# Working through a minibinder interface on a Flavobacterium cytochrome c

The binder covered a patch of this Flavobacterium cytochrome c (mono- and diheme family) where a helical stretch, bearing methionines and charged side chains, met loops carrying aromatic residues. The binder itself had 63 residues and laid two helices across that surface.

Target sequence: MKKLFYLVTILSATGFFLSSFRSVNASAYEEKNSYQDPKNGKIQYERHCMMCHKENGEGVAKSFPPLAKSDFLNADSDRAIRIVIHGLYEPIVVNGKKYENFMVPHKDMSDKDIADVLTYVYDSWGNNKTKITPEMVKKQRVKK

Starting binder: SKEEMEIFSDIMVSILEYLEEQVDKTIKDKKLRKRIKRIIRFIIVQDMDIFNKIFNIIDDLSQ

Co-folded model of the target and the binder:
């Protein structure tokens, strides 16, 4: 019991301390982009998703659901967008297996970056090739 | 790097599995067991996200 409590406390303290760090961004000059960028989609996947969902979208058994050939992902693209923005805090079933971990929100990702990463995911690993636009992301971001 | 990120991810998943196993062995109240596991999952996933952001910063500075 004491070792378990100590490990959990150390991990929480480390996470809390690091999460207090803020970067101040200079104003970004961005050109408007109305279409998907497959190269950016892969870059955003590697930056934000790959640690948990792995290089080929296979996830981690029992811990993190697969994105590859995912019945959950392919059934509802609007839901996938909401989960990326707002996170996931309820158990889900993917390809007949239950996953109880949650997914952190990515509210700081731009509409374009979310559109590009999800289009990359849908275009990868035998998924349904749904195209996600920044407008679709914006629509889901404003839902409460 | 990708290699360091993968090693860290594997370690965190192993810690999660170990802690959940110890909870199952130690705590017999089903409701308390579920509650503690949810806290552990939250902590582990938050730490993975933070370290992922750190790895991204390091990669950006290395470019």
């Amino acid at each position: 019991m004491k070792k378990l409590f100590y490990l959990v406390t150390i991990l929480s303290a480390t996470g809390f301390f690091l999460s207090s760090f803020r970067s101040v961004n200079a104003s970004a000059y961005e050109e408007k982009n109305s279409y998907q960028d497959p190269k950016n989609g892969k870059i955003q996947y590697e930056r934000h998703c790959m640690m948990c969902h792995k290089e080929n979208g296979e996830g981690v058994a029992k811990s993190f659901p697969p994105l590859a050939k995912s019945d959950f992902l392919n059934a509802d693209s609007d839901r996938a967008i909401r989960i990326v923005i707002h996170g996931l805090y309820e158990p889900i079933v993917v390809n007949g297996k239950k996953y109880e971990n949650f997914m952190v929100p990515h509210k700081d990702m731009s509409d374009k970056d979310i559109a590009d990463v999800l289009t990359y995911v849908y275009d990868s690993w035998g998924n349904n090739k749904t195209k996600i636009t920044p407008e679709m992301v914006k629509k889901q971001r404003v839902k409460k | 790097s990708k290699e360091e990120m993968e090693i860290f991810s594997d370690i965190m998943v192993s810690i999660l599995e170990y802690l959940e196993e110890q909870v199952d062995k130690t705590i017999k109240d089903k409701k308390l067991r579920k509650r503690i596991k949810r806290i552990i999952r939250f902590i582990i996933v938050q730490d993975m996200d933070i370290f992922n952001k750190i790895f991204n910063i390091i990669d950006d500075l290395s470019q």

At the start, binder helix 1 ran from target E46, M50 and M51 toward V60 and F64. Helix 2 reached from target Y89 and the E100–V104 loop back to R47. All structures and binding effects described here were computed, and none was measured.

## Helix 2 and the target's F102 loop

R41F with M48Q was predicted to be very unfavorable for binding. In the starting design, binder R41 lay against target E100 and N101, forming a salt bridge with E100, while binder M48 rested on target M51 and F64. The variant could not be placed reliably. Losing a charge and making a hydrophobic contact polar could each have hurt.

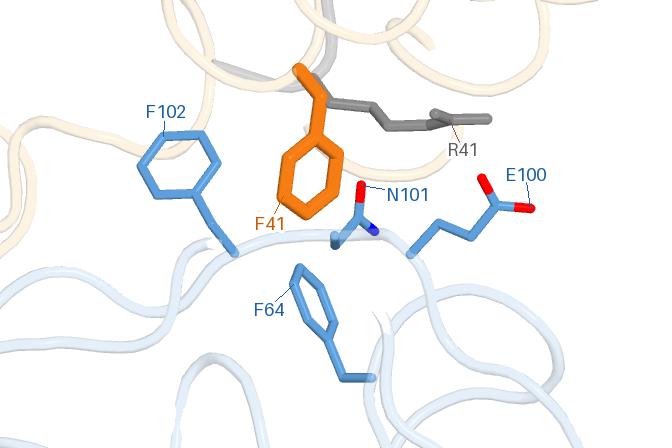
R41F overlaid on the earlier pose, with the old side chain gray, the new one orange, and target F64, E100, N101 and F102 blue. These views use one predicted model apiece and draw its polar contacts as dashes; only those that persist from model to model count as bonds in the text.

In the I39R variant, predicted recognition of the target improved, making it the running best. Neither side chain at this helix 2 position made a steady contact with the target, so the contacts did not explain the gain.

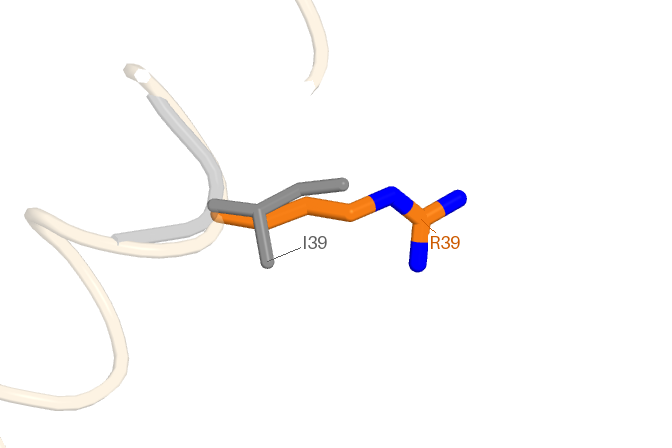
I39R, with no target residue near enough to draw.

Bottom line on F8R with R38Y: much poorer predicted binding. Binder F8, on helix 1, had leaned on target M51, and binder R38 had touched target F102 and hydrogen-bonded to the Y89 backbone. No dependable pose emerged. A charge beside methionine or the loss of arginine's reach might have been responsible.

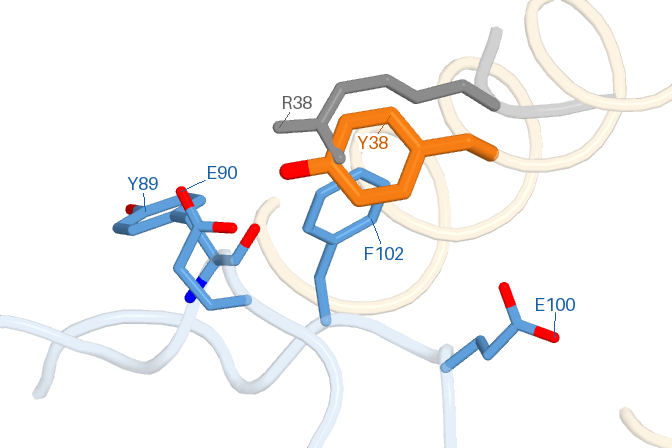
R38Y overlaid on the earlier pose, with target Y89, E90, E100 and F102.

## The target's helical stretch and neighboring loops

Against the target, the M5K and E6L variant was modelled to perform better than the running best, and both helix 1 mutations were kept. Binder M5 had contacted only target M51, whereas K5 lay along M50 and M51 and hydrogen-bonded to the E46 backbone. Binder E6 had just grazed target K54, whereas L6 settled against M50 and K54. Both new side chains plausibly covered more nonpolar surface, with lysine adding a polar tip, but neither was tried alone.

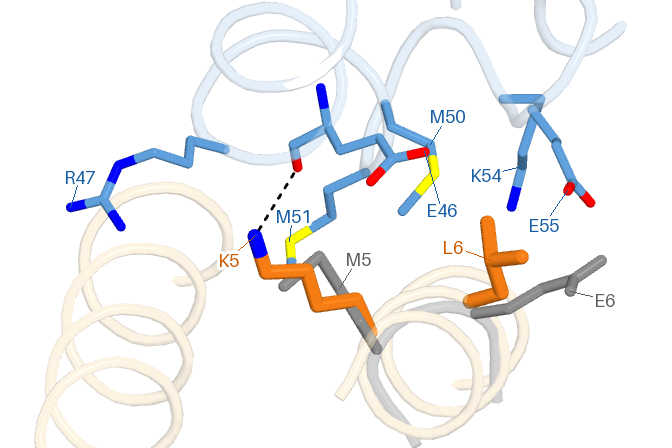
M5K and E6L, with the old binder overlaid on the new pose, beside target E46, M50, M51 and K54.

L16F with R38L was computed to be strongly unfavorable. Binder L16, on helix 1, had only brushed target S63 and N101, and the variant had no trustworthy pose. Leucine's side chain could not replace binder R38's hydrogen bond to target Y89, though a bulky ring near polar residues was another possible cause.

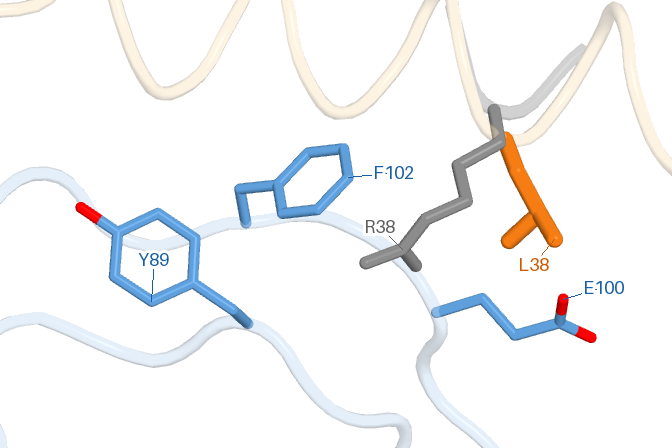
R38L overlaid on the earlier pose, with target Y89, E100 and F102.

In the F42I and N56V variant, predicted recognition was far poorer than in the running best. On helix 2, I42 still touched target F102, but without an aromatic ring. Binder V56 stayed against target R47 but lacked asparagine's hydrogen bond to its backbone. Binder L6 also lost target K54, and binder R38 lost its bond to target Y89, suggesting that the disturbance spread.

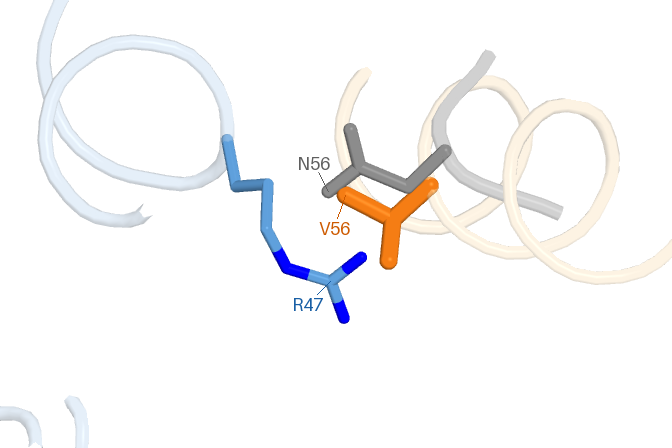
N56V beside target R47.

## Around target N101 and the binder's C-terminal end

The bottom line on R41K with L61N was essentially unchanged predicted binding, and neither was kept. Binder K41 still lay against target E100, N101 and F102 but lost the salt bridge, which therefore seemed dispensable. Binder position 61, late in helix 2, had no steady contact before or after.

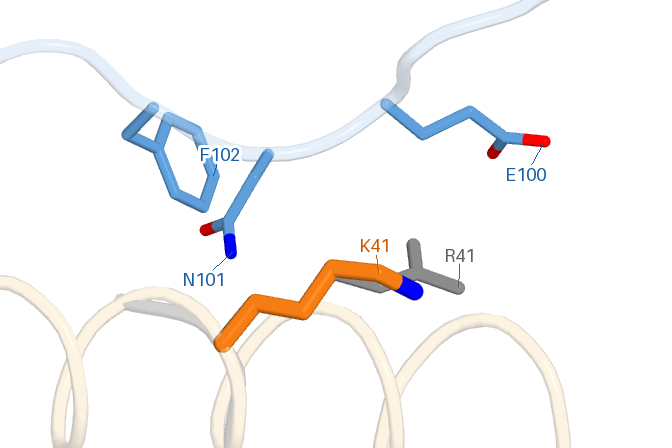
R41K with target E100, N101 and F102.

The L16Q variant was predicted to perform on par with the running best and was not retained. Binder Q16 turned a marginal contact into a hydrogen bond with target N101, which binder V45 now also touched, while binder K2 stopped resting on target E55. These changes may have offset one another.

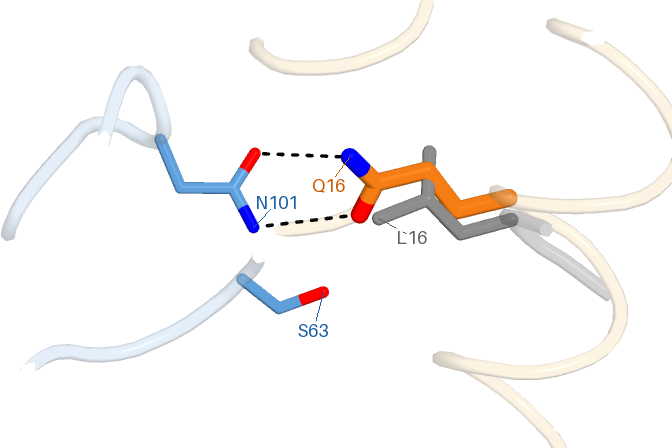
L16Q with target S63 and N101.

Q63R was neutral for modelled binding and was left out. Neither glutamine nor arginine at the binder's terminal position engaged the target steadily, so the added charge apparently found no partner.

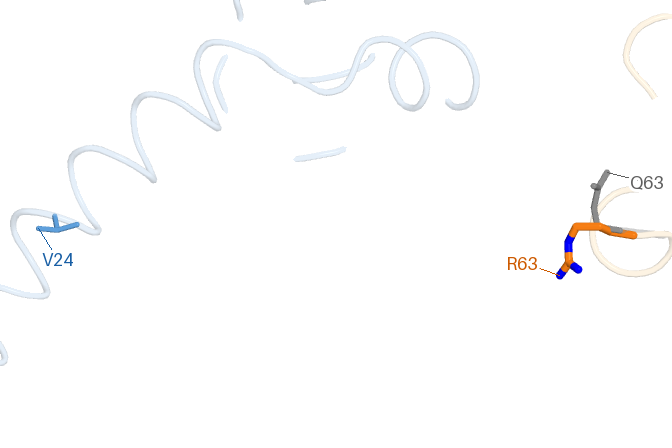
Q63R with target V24.

With R39I and I58L, predicted recognition about equalled that of the running best, which stayed in place. Neither helix 2 position held a target contact in either form. Undoing I39R at no apparent cost cast some doubt on arginine's importance there, although I58L might have compensated.

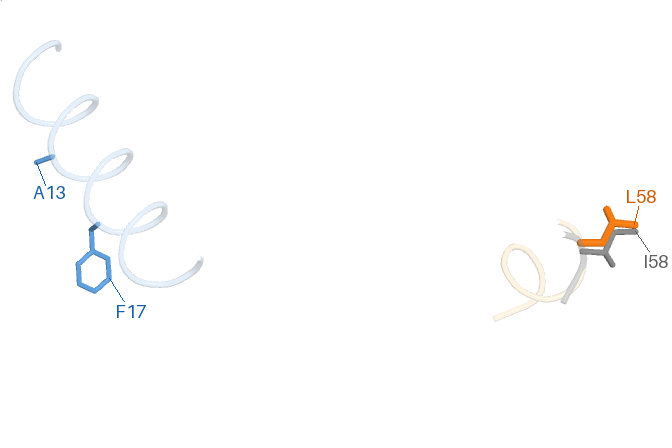
I58L with target A13 and F17.

## The target's aromatic patch and the interface margins

For V13F with F42W, the bottom line was poorer predicted binding. On helix 1, V13 had touched target V60, and F13 added S63 and F64. On helix 2, W42 kept target F102 and added Y89. More contact did not help, perhaps because the larger rings fitted the loops less comfortably.

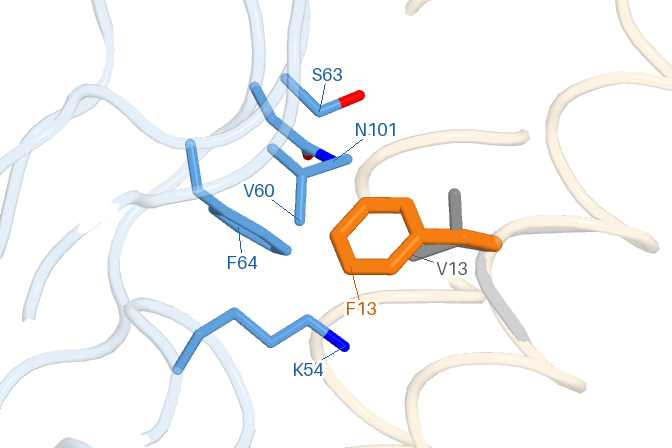
V13F, with the old binder overlaid on the new pose, near target V60, S63 and F64.

Against the target, the L6W and R41Y variant was expected to perform far worse than the running best. Binder W6 traded target M50 and K54 for E55. Binder Y41 left target E100, lay against F64, N101 and F102, and hydrogen-bonded to the S63 and F102 backbones. The pose shifted: binder K34 formed a salt bridge with target E100, while binder K2 and R38 lost their packing against target E55 and F102, respectively. The added bulk may have forced a less suitable arrangement.

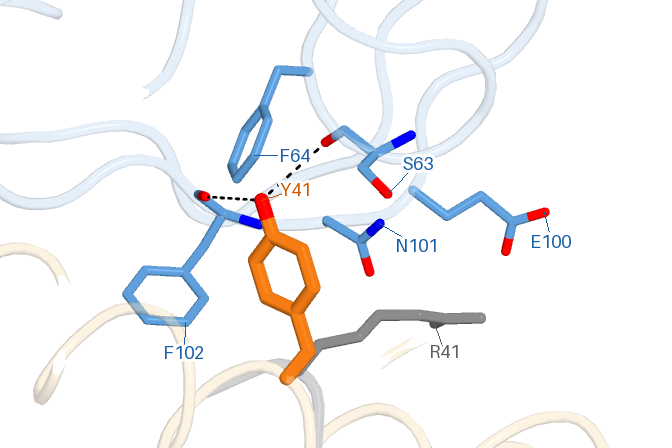
R41Y with target S63, F64, E100, N101 and F102.

Q46M was predicted to be neutral for binding and was not adopted. Both side chains at this helix 2 position only skimmed target V104, so methionine probably had little surface to bury.

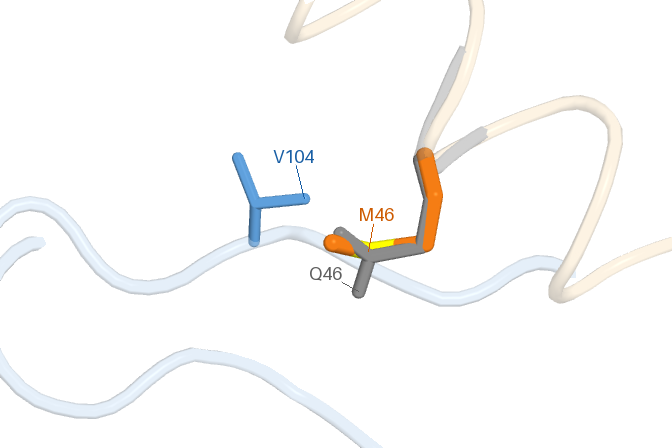
Q46M beside target V104.

In the S62L variant, computed recognition roughly matched the running best, so serine stayed. Neither residue at this end of helix 2 made a lasting target contact, consistent with the lack of effect.

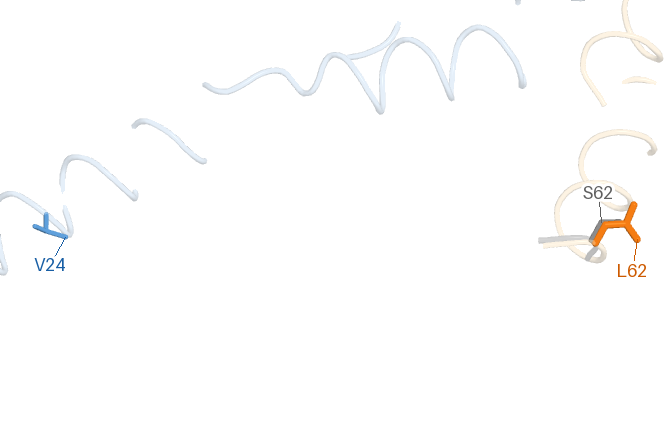
S62L with target V24.

## Around target M51 and F64

Bottom line on S9G with I43R: improved predicted binding, and a new running best. Binder S9, on helix 1, had touched target M51 and hydrogen-bonded to its backbone and to K54, whereas G9 hardly reached either. Binder position 43, on helix 2, had no steady contact as isoleucine or arginine. The contacts offered no clear explanation. Glycine might have relieved crowding, or arginine might have suited the binder's surface better.

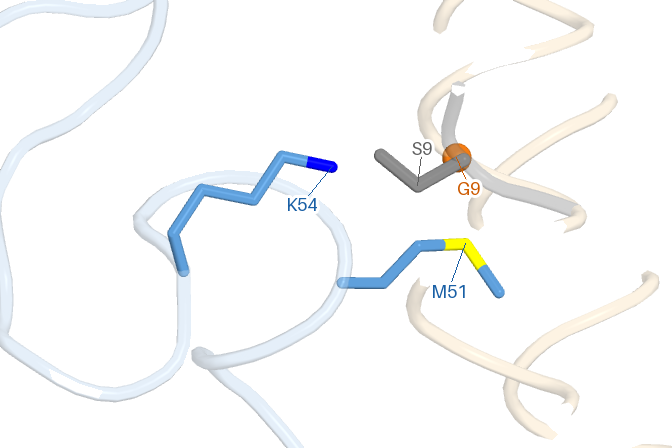
S9G with target M51 and K54.

The V45K variant was modelled to perform far worse than the running best. Binder V45, midway along helix 2, had nestled against target F64 and F102. Lysine kept both and also reached target C52. This mutation came alone, so the loss belonged to it, probably because a long, charged side chain did not suit a snug hydrophobic site.

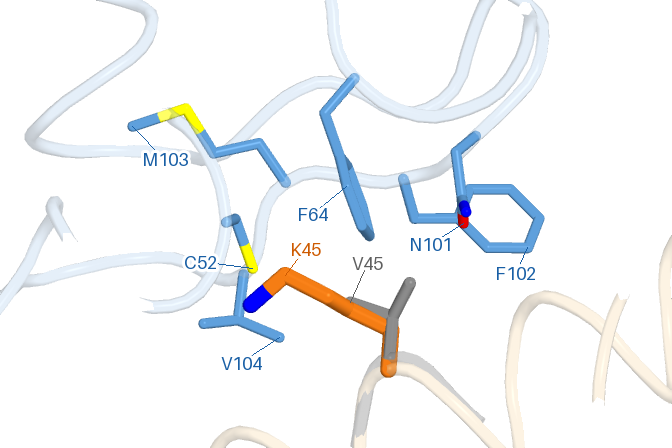
V45K among target C52, F64, N101, F102, M103 and V104.

D49W with N52W was predicted to be highly unfavorable. On helix 2, W49 touched target V104 as aspartate had. Binder W52 kept the hydrogen bond to target R47's backbone and the M51 contact, and spread over R47, H48 and M50. Binder K53 gained a salt bridge with target D108, but binder K5 lost target M50 and M51, and binder L6 lost target K54. The tryptophans may have crowded out helix 1.

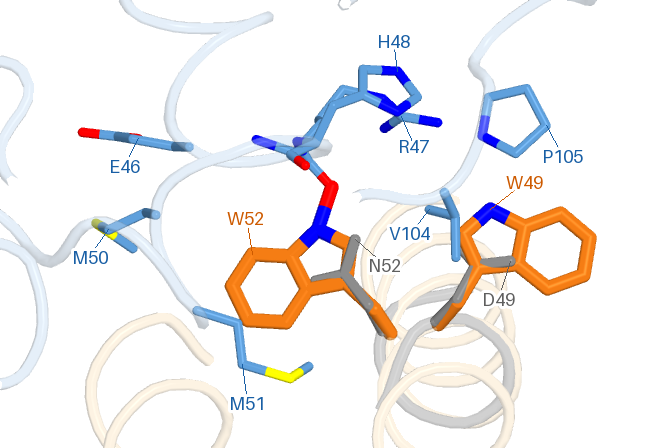
N52W and D49W with target R47, H48, M50, M51 and V104.

## What this surface wants from a binder

The best design overall carried M5K, E6L, S9G, I39R and I43R. It was predicted to bind far better than the start, with a confidently modelled interface.

Final binder: SKEEKLIFGDIMVSILEYLEEQVDKTIKDKKLRKRIKRRIRFRIVQDMDIFNKIFNIIDDLSQ

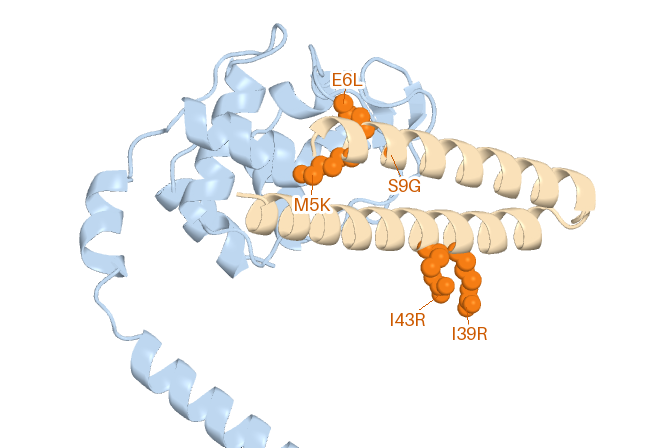
The final complex, with the target pale blue, the binder pale orange and the side chains that differ from the start as orange spheres.

The predictions favored a hydrophobic center with little added bulk. Binder F8, M48 and F55 covered target M51, while binder V13, F42 and V45 met the loops bearing target F64 and F102. The cleanest evidence was at binder position 45, where small, nonpolar valine did far better than lysine. Near target M50, the favored binder pair was K5 and L6.

Around that center, the favored design kept polar contacts. Binder N52 and N56 hydrogen-bonded to target R47's backbone, and binder position 41 accepted arginine or lysine. Binder R38 stayed against target F102, although its bond to Y89 was absent at the end. Salt bridges, never tested by mutation, joined binder K2 to target E46 and E55, binder D10 to target K54, and binder D60 to target R47.

The predictions argued against charged or polar replacements in the hydrophobic center, larger aromatics at existing contacts, and replacing binder R38, though most of that evidence came from paired mutations. Extra contacts alone were a poor guide to predicted binding.